Mutating a nanobody against a PAAR domain protein

The target is a PAAR domain-containing protein from Pseudomonadota: MSYGIAVVGLDAAGGSQLGGGQGWFSVDGQPAVLIGDAVAGHGLPPHSPSPSMVQGSSWLTLDGEPVCRAGHAASCGHGSSGRPWFTLPD

The starting binder is a nanobody, numbered sequentially along its chain: QVQLVESGGGSVQAGGSLRLSCAASGSIFYIDPMGWYRQAPGKQRELVAAIDSDGNAIYADFVKGRFTISRDNAKNTVYLQMNSLKPEDTAVYYCKAAAYLSPYDYEPYNYWGQGTQVTVSS

A model of the two together, with the target as the first chain:
């Protein structure tokens, strides 16, 4: 699995990454996803109404908040997708 | 032990350029990623740029094409070419690296440099 950085709109953890934790750092023209950011509802609870990201990288932080990458989990249990480039640890 | 040593900081006039370097030394199997953060007085440390081992780079939005990150994998060294410097770029610049110390490490250790001062006067 590639462990590329996750971004709003282009990535998903069962549902699309919605972001909202920050809007000033972008990759491929989309905000990077932070721990705690919402994921679009997708199916039955806990996948709806809106799960949130619960894992992030210890290496890349924005205002102290970890940035998510492919394989990091949402609260519903889905792993996120990520960009096919720029790998992050964790 | 791994050490990160930054160099290349200093004072310049607005519009000027500086090139920062950060060399990682010690018993290192692999480093991925490397990057630069900065911290101005009274502010939180913020990401400037990062580069993975394949040469893919990401930049904070405030960079706006003025800085370029690059790396030399053979020397375990990362560079930040800083052009069109502004007084707002004044800060201590810190190198950060994720280093795997053996082929058996599934997660890296995070290392910081001690920082190099960049001062841009108007």
């Amino acid at each position: 699995m590639s462990y590329g950085i996750a971004v709003v709109g282009l990535d998903a953890a069962g549902g699309s990454q919605l972001g909202g934790g920050q809007g000033w750092f972008s990759v491929d023209g989309q905000p990077a996803v932070l721990i705690g950011d919402a994921v679009a509802g997708h199916g039955l609870p806990p996948h709806s109404p809106s799960p949130s990201m619960v894992q992030g990288s210890s290496w890349l932080t924005l205002d102290g908040e970890p940035v998510c990458r492919a394989g990091h989990a949402a609260s519903c249990g889905h792993g996120s997708s990520g960009r096919p480039w720029f790998t992050l640890p964790d | 032990q791994v050490q990160l040593v930054e160099s290349g900081g200093g004072s310049v006039q607005a519009g000027g350029s500086l090139r920062l370097s950060c060399a990682a030394s010690g018993s290192i199997f692999y480093i991925d990623p490397m990057g630069w953060y900065r911290q101005a007085p009274g502010k939180q440390r913020e990401l400037v740029a990062a580069i993975d081992s394949d040469g893919n780079a990401i930049y904070a939005d405030f960079v706006k094409g003025r800085f370029t990150i690059s790396r030399d994998n053979a020397k375990n060294t990362v560079y930040l070419q800083m052009n069109s410097l502004k007084p707002e770029d004044t800060a201590v610049y810190y190198c950060k690296a994720a280093a795997y110390l053996s082929p058996y490490d599934y997660e890296p250790y995070n290392y910081w440099g001690q920082g190099t001062q960049v001062t841009v006067s108007s």

The site is a set of target loops rich in aromatic residues, including Trp24, Phe25, Trp59, Trp85 and Phe86. The nanobody meets them with its three CDR loops and part of its framework. Every structure and outcome here is computed, and nothing has been measured. Each mutant is built on the working design, the best so far, and compared with it.

We begin with two binder mutations, aspartate 52 to threonine and glutamate 107 to arginine. In CDR2, Asp52 rests on the target's Phe86 and hydrogen-bonds to its backbone, while in CDR3, Glu107 bonds to the backbone of the target's Asp90, close to its negative charge. Introducing the pair greatly increases predicted affinity, and this becomes the working design. Thr52 still lies against Phe86, Arg107 only brushes Asp90, and the binder's Asn56 gains a hydrogen bond to the target's Trp85 backbone. Relief of charge repulsion is a plausible reason, though neither mutation can be credited alone.

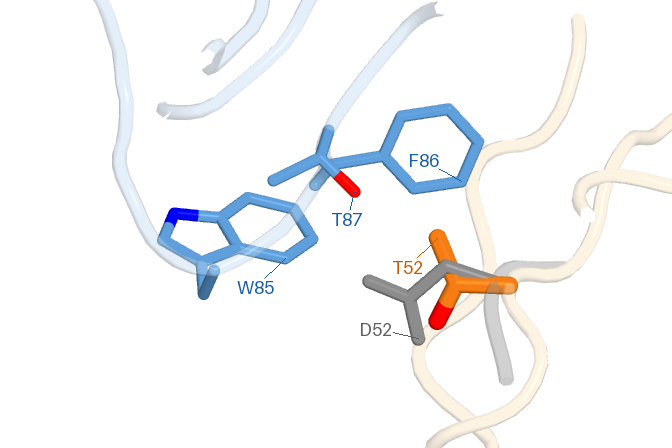
Aspartate 52 to threonine beside Trp85, Phe86 and Thr87, with the old side chain gray, the new one orange and target residues blue. In every panel, a dashed line is a polar contact in that particular model; some don't hold up in repeat predictions, and the text doesn't count them.

Next come aspartate 32 to glycine and lysine 96 to aspartate. Asp32, in CDR1, grazes the target's Thr87, and Lys96, in CDR3, lies along Trp59 and hydrogen-bonds to its backbone. This yields a binder predicted to grip less firmly. It adopts a different pose, with Gly32 making no lasting contact and Asp96 just reaching the target's Arg83. Aspartate probably cannot replace lysine's reach or hydrogen-bond donor, but the glycine may contribute too.

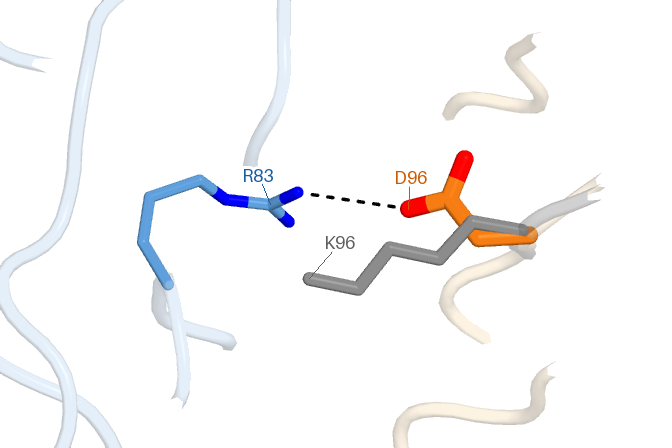
Lysine 96 to aspartate near the target's Arg83, with the old binder overlaid on the new pose.

Let's talk about arginine 107 to asparagine, where the arginine only skims the target's Asp90. Predicted binding hardly changes, so arginine stays. Asparagine makes similarly faint contact, suggesting that a positive charge is not needed here.

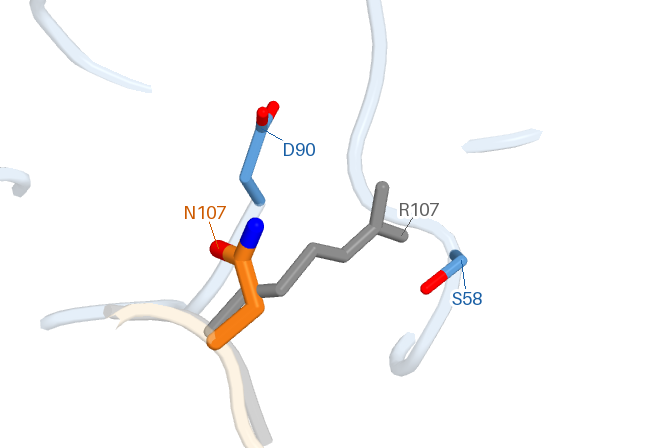
Arginine 107 to asparagine, with the target's Ser58 and Asp90.

Another mutant combines alanine 50 to glycine with tyrosine 100 to arginine. Ala50, in CDR2, nestles against the target's Trp59 and Phe86, while Tyr100, in CDR3, grazes Pro89. For predicted binding, the pair is highly detrimental, and no reliable pose emerges. Losing alanine's methyl group could leave a gap between the aromatic rings, although the arginine could also be responsible.

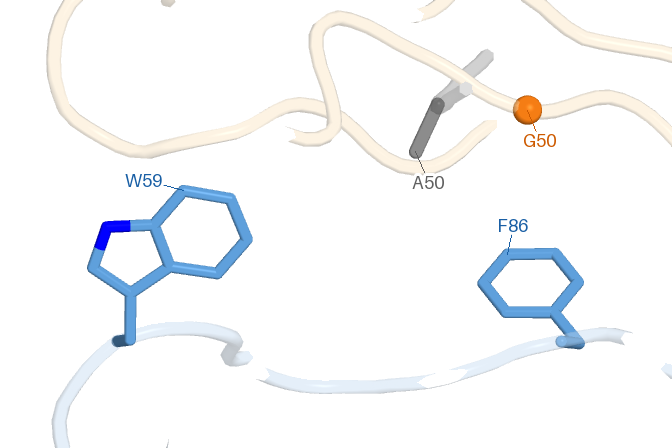
Alanine 50 to glycine beside the target's Trp59 and Phe86.

Glycine 35 to aspartate alters a CDR1 residue that lightly touches the target's Trp59. According to the prediction, this variant binds far worse than the working design. The complex has no convincing arrangement, perhaps because a charged side chain now needs room beside a hydrophobic ring where glycine needed none.

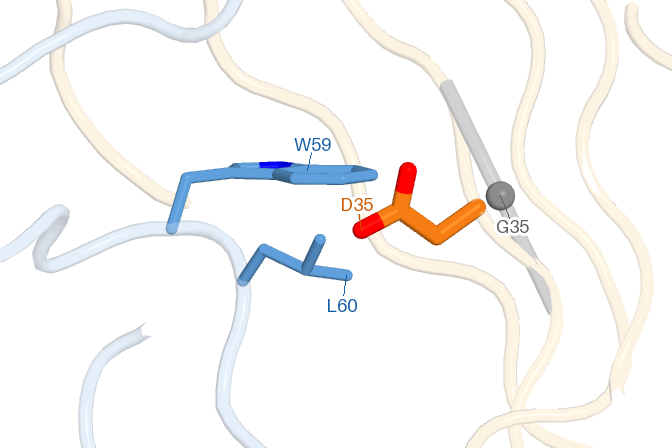
Glycine 35 to aspartate near the target's Trp59 and Leu60, overlaid on the working design's pose.

Isoleucine 58 to threonine changes a CDR2 residue surrounded by the target's Phe25, Val27, Trp85 and Phe86. In this variant, the modelled bond with the target is much weaker, and the pose becomes uncertain. Threonine keeps isoleucine's branching but is shorter and carries a hydroxyl, likely a poor fit for such an oily pocket.

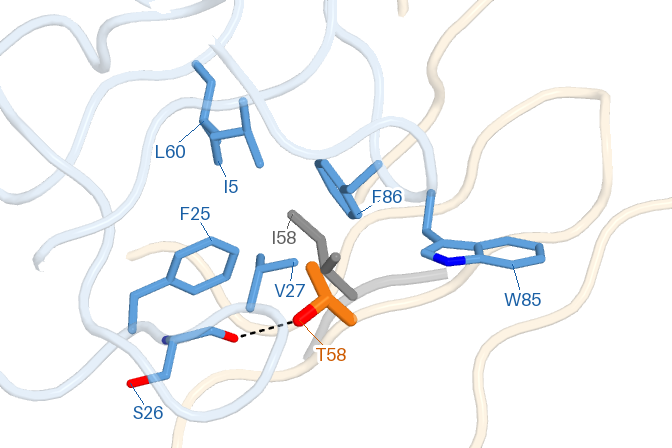
Isoleucine 58 to threonine among the target's Phe25, Val27, Trp85 and Phe86.

Now take proline 108 to arginine, where the CDR3 proline sits against the target's Pro89. Introducing arginine sharply decreases predicted affinity. It still contacts Pro89, and the binder's Ala98 now does too, so the contacts do not explain the drop. Proline's rigid ring may help hold the loop in shape.

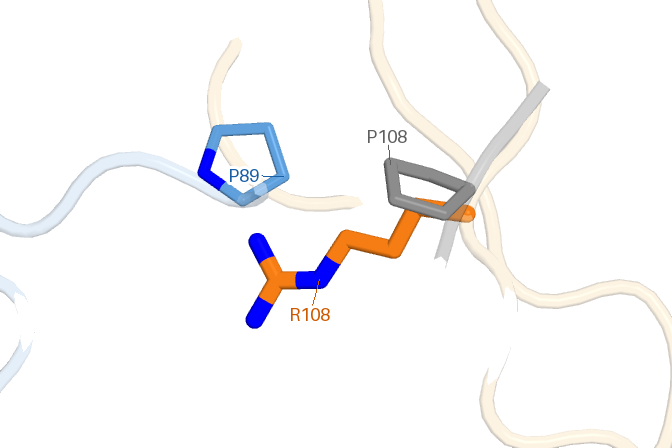
Proline 108 to arginine against the target's Pro89.

Glycine 35 to aspartate returns, paired with alanine 57 to aspartate. Gly35 skims the target's Trp59, and Ala57, in CDR2, skims Trp85 and Phe86. This yields a binder expected to grip far less firmly, with no dependable pose. Asp35 did as much alone, so we learn little about position 57.

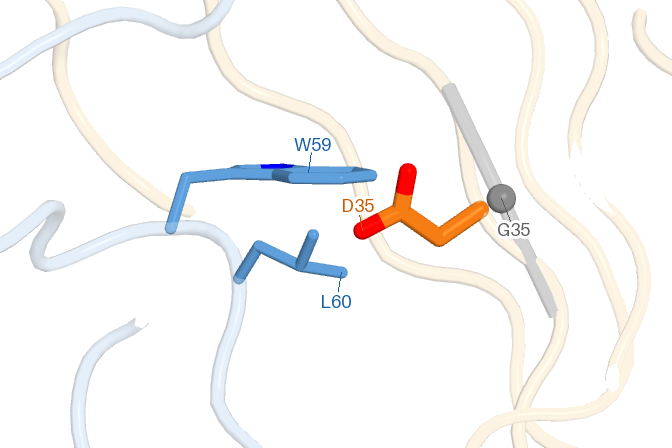
Glycine 35 to aspartate from the double mutant, overlaid on the working design's pose near the target's Trp59 and Leu60.

Consider arginine 107 to lysine, again at the glancing contact with the target's Asp90. It makes no real difference to predicted binding, and arginine is kept. Lysine does settle against Asp90 and form a salt bridge. Such pairs may earn little when water competes for both charges.

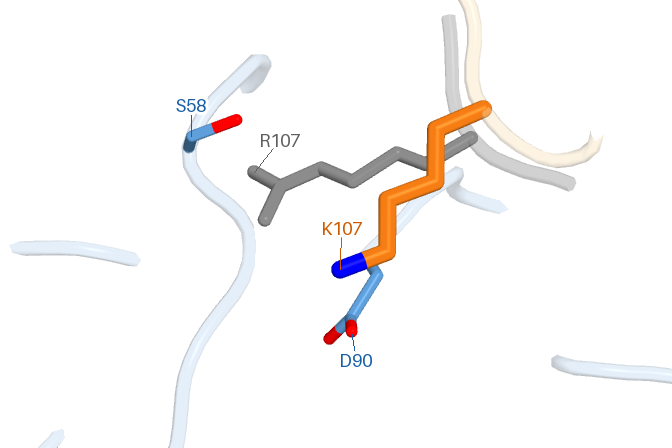
Arginine 107 to lysine, with the target's Ser58 and Asp90.

Asparagine 110 to isoleucine replaces a CDR3 residue that leans on the target's Trp59 and hydrogen-bonds to the side chain and backbone of Ser58. For binding, the computed effect is detrimental. Isoleucine touches both residues without those hydrogen bonds, and the binder's Ala98 reaches the target's Pro89. A bulky, wholly nonpolar group may sit poorly beside the serine.

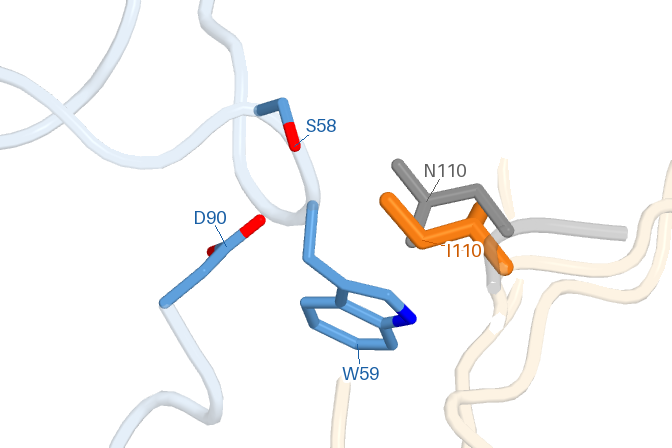
Isoleucine replacing asparagine 110, with the target's Ser58, Trp59 and Asp90.

Then come isoleucine 51 to phenylalanine and alanine 98 to serine. Ile51, in CDR2, has only slight contact with the target's Phe86, while Ala98, in CDR3, rests on Trp59. The prediction has this variant binding much worse, without a trustworthy pose. The larger ring might distort CDR2, or the hydroxyl might disturb packing on Trp59, and the pair cannot separate these possibilities.

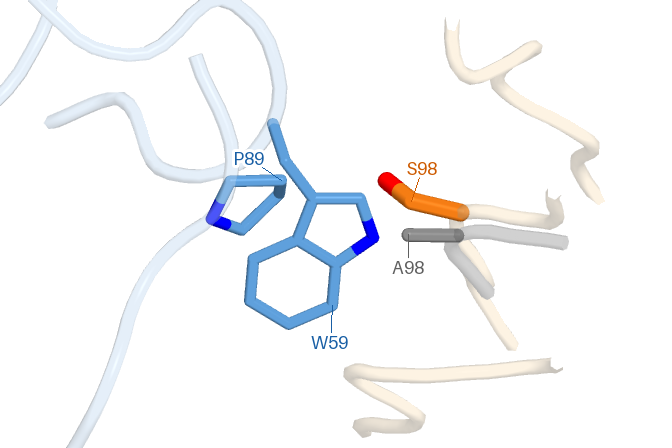
Alanine 98 to serine near the target's Trp59 and Pro89, overlaid on the working design's pose.

Isoleucine 58 to leucine revisits the pocket formed by the target's Phe25, Val27, Trp85 and Phe86. In this variant, the predicted bond is weaker than in the working design. Leucine touches the same residues and is just as large, but branches farther from the backbone. Together with the threonine result, this suggests that the pocket selects for shape as well as hydrophobicity.

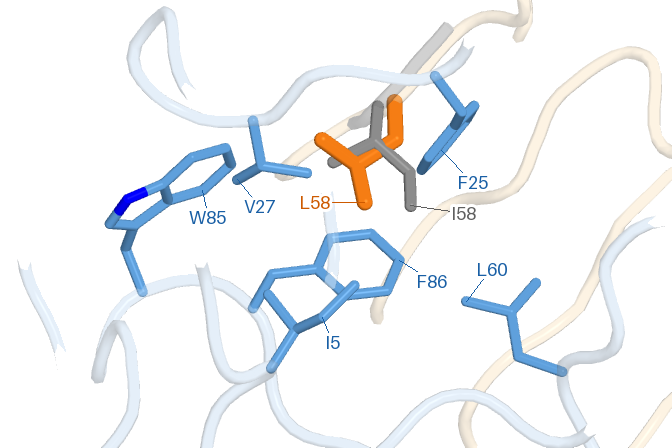
Isoleucine 58 to leucine among the target's Phe25, Val27, Trp85 and Phe86.

With aspartate 32 to asparagine, an amide replaces the acid that brushes the target's Thr87. Introducing it greatly lowers predicted affinity and leaves the pose unresolved. So faint a contact does not explain this; the aspartate may instead support the shape of CDR1.

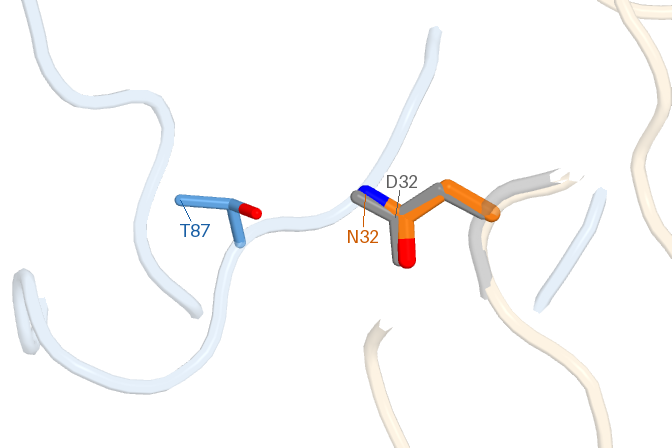
Aspartate 32 to asparagine near the target's Thr87, overlaid on the working design's pose.

Asparagine 110 to threonine again swaps the residue that bonds to the target's Ser58 and rests on Trp59. It yields a binder predicted to grip more firmly, which becomes the working design. Thr110 stays on Trp59 and gives up the Ser58 hydrogen bonds, while the binder's Ala98 gains contact with Pro89. Both shifts also occurred with isoleucine, so neither explains the gain. Threonine may suit because it offers the ring a methyl group while remaining small and polar.

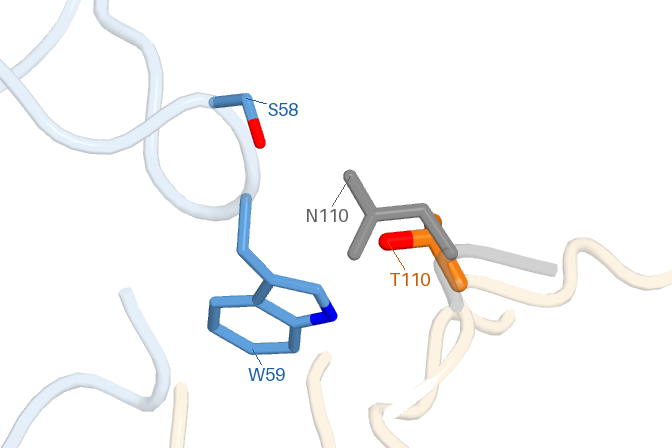
Asparagine 110 to threonine beside the target's Ser58 and Trp59.

Let's look at threonine 52 to aspartate with alanine 98 to glycine. Thr52 lies on the target's Phe86, and Ala98 on Trp59 and Pro89. The combination badly hurts predicted binding. Neither new residue holds a stable contact, and the pose shifts: the binder's Tyr37 and Asp61 lose hydrogen bonds to the target's Thr61 and Ser26, and Ile58 leaves Val27. Removing methyl groups from both spots may loosen the whole fit, though each mutation's share is unknown.

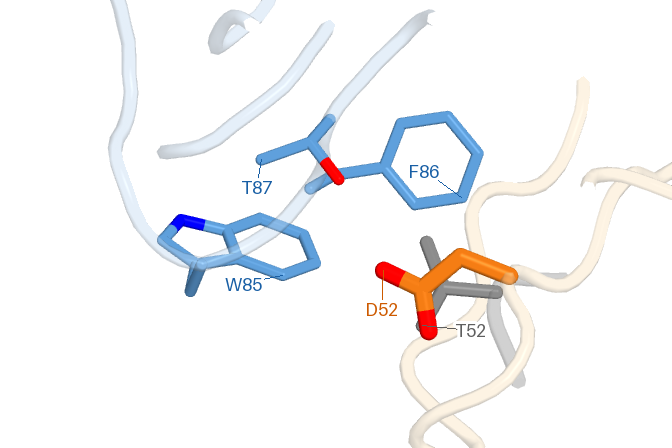
Threonine 52 to aspartate, with the target's Trp85, Phe86 and Thr87.

Isoleucine 58 to leucine comes up again, now alongside Thr110, with the isoleucine still against the target's Phe25, Val27, Trp85 and Phe86. For predicted binding, it is strongly detrimental. Leucine again keeps those neighbors, which supports the inference that precise shape matters, though the contacts do not show why the loss is larger here.

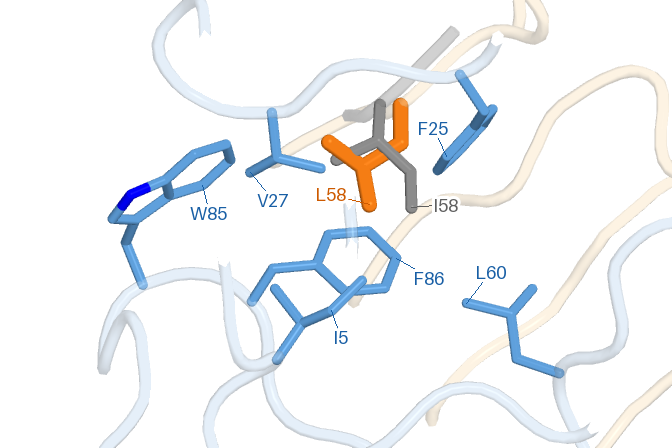
Isoleucine 58 to leucine in the Thr110 design, among the target's Phe25, Val27, Trp85 and Phe86.

Alanine 50 to isoleucine arrives with tyrosine 100 to arginine. Ala50 sits against the target's Trp59 and Phe86, and Tyr100 just reaches Pro89. According to the prediction, this variant binds far worse and finds no reliable pose. Isoleucine may crowd the rings, but both mutants at position 50 also carry Arg100, which could account for both results.

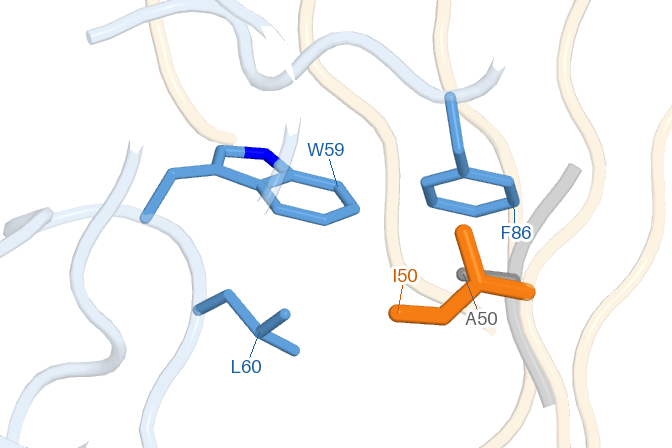
Alanine 50 to isoleucine beside the target's Trp59, Leu60 and Phe86.

Aspartate 32 to tyrosine puts a large ring where the aspartate grazes the target's Thr87 and Pro89. In this variant, the computed bond with the target is much weaker. Tyr32 presses against Thr87 and hydrogen-bonds to its side chain and backbone, but the binder's Asp61 loses its bond to the target's Ser26 side chain. Every mutant lacking Asp32 fares worse, consistent with a structural role that new contacts cannot replace.

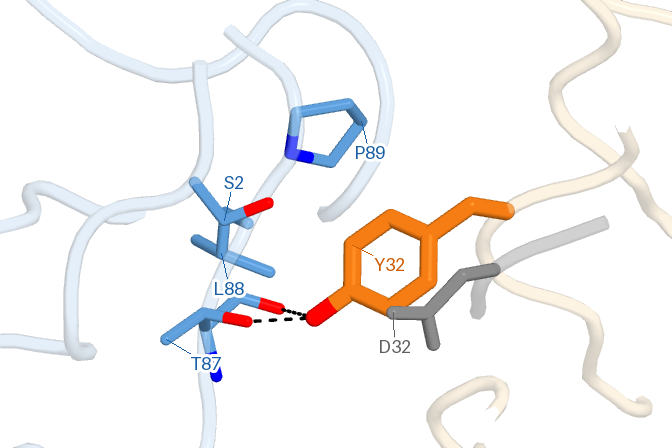
Aspartate 32 to tyrosine, with the target's Thr87, Leu88 and Pro89.

The best design overall carries Thr52, Arg107 and Thr110, and is predicted to bind far better than the start, with a confidently modelled interface: QVQLVESGGGSVQAGGSLRLSCAASGSIFYIDPMGWYRQAPGKQRELVAAITSDGNAIYADFVKGRFTISRDNAKNTVYLQMNSLKPEDTAVYYCKAAAYLSPYDYRPYTYWGQGTQVTVSS

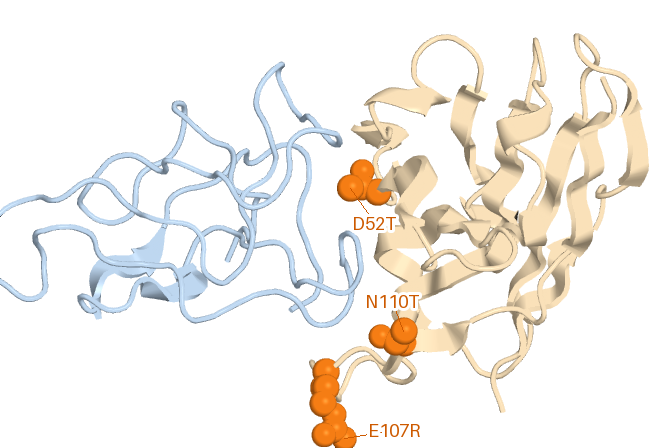
The final complex, with the target pale blue, the binder pale orange and the side chains that differ from the start as orange spheres.

The predictions favor a binder that fits closely around this target's aromatic residues. Binder Ile58 fills the pocket of Phe25, Val27, Trp85 and Phe86, with Leu47 and Ala60 also covering Phe25. The target's Trp59 is met by Lys96 and the compact Pro33, Ala50, Ala98 and Thr110, while Thr52 rests on Phe86 and Pro108 on Pro89. Around this core, the binder's Tyr37, Asn56, Asp61 and Lys96 hydrogen-bond to the target's backbone.

They also favor keeping Asp32 and Gly35 despite their faint contacts. Position 107 accepts arginine, lysine or asparagine, and an acid there, facing the target's Asp90, is probably best avoided. So are threonine or leucine at 58, arginine at 108 and isoleucine at 110. In these models, the shape of a side chain seems to matter more than an added hydrogen bond or salt bridge.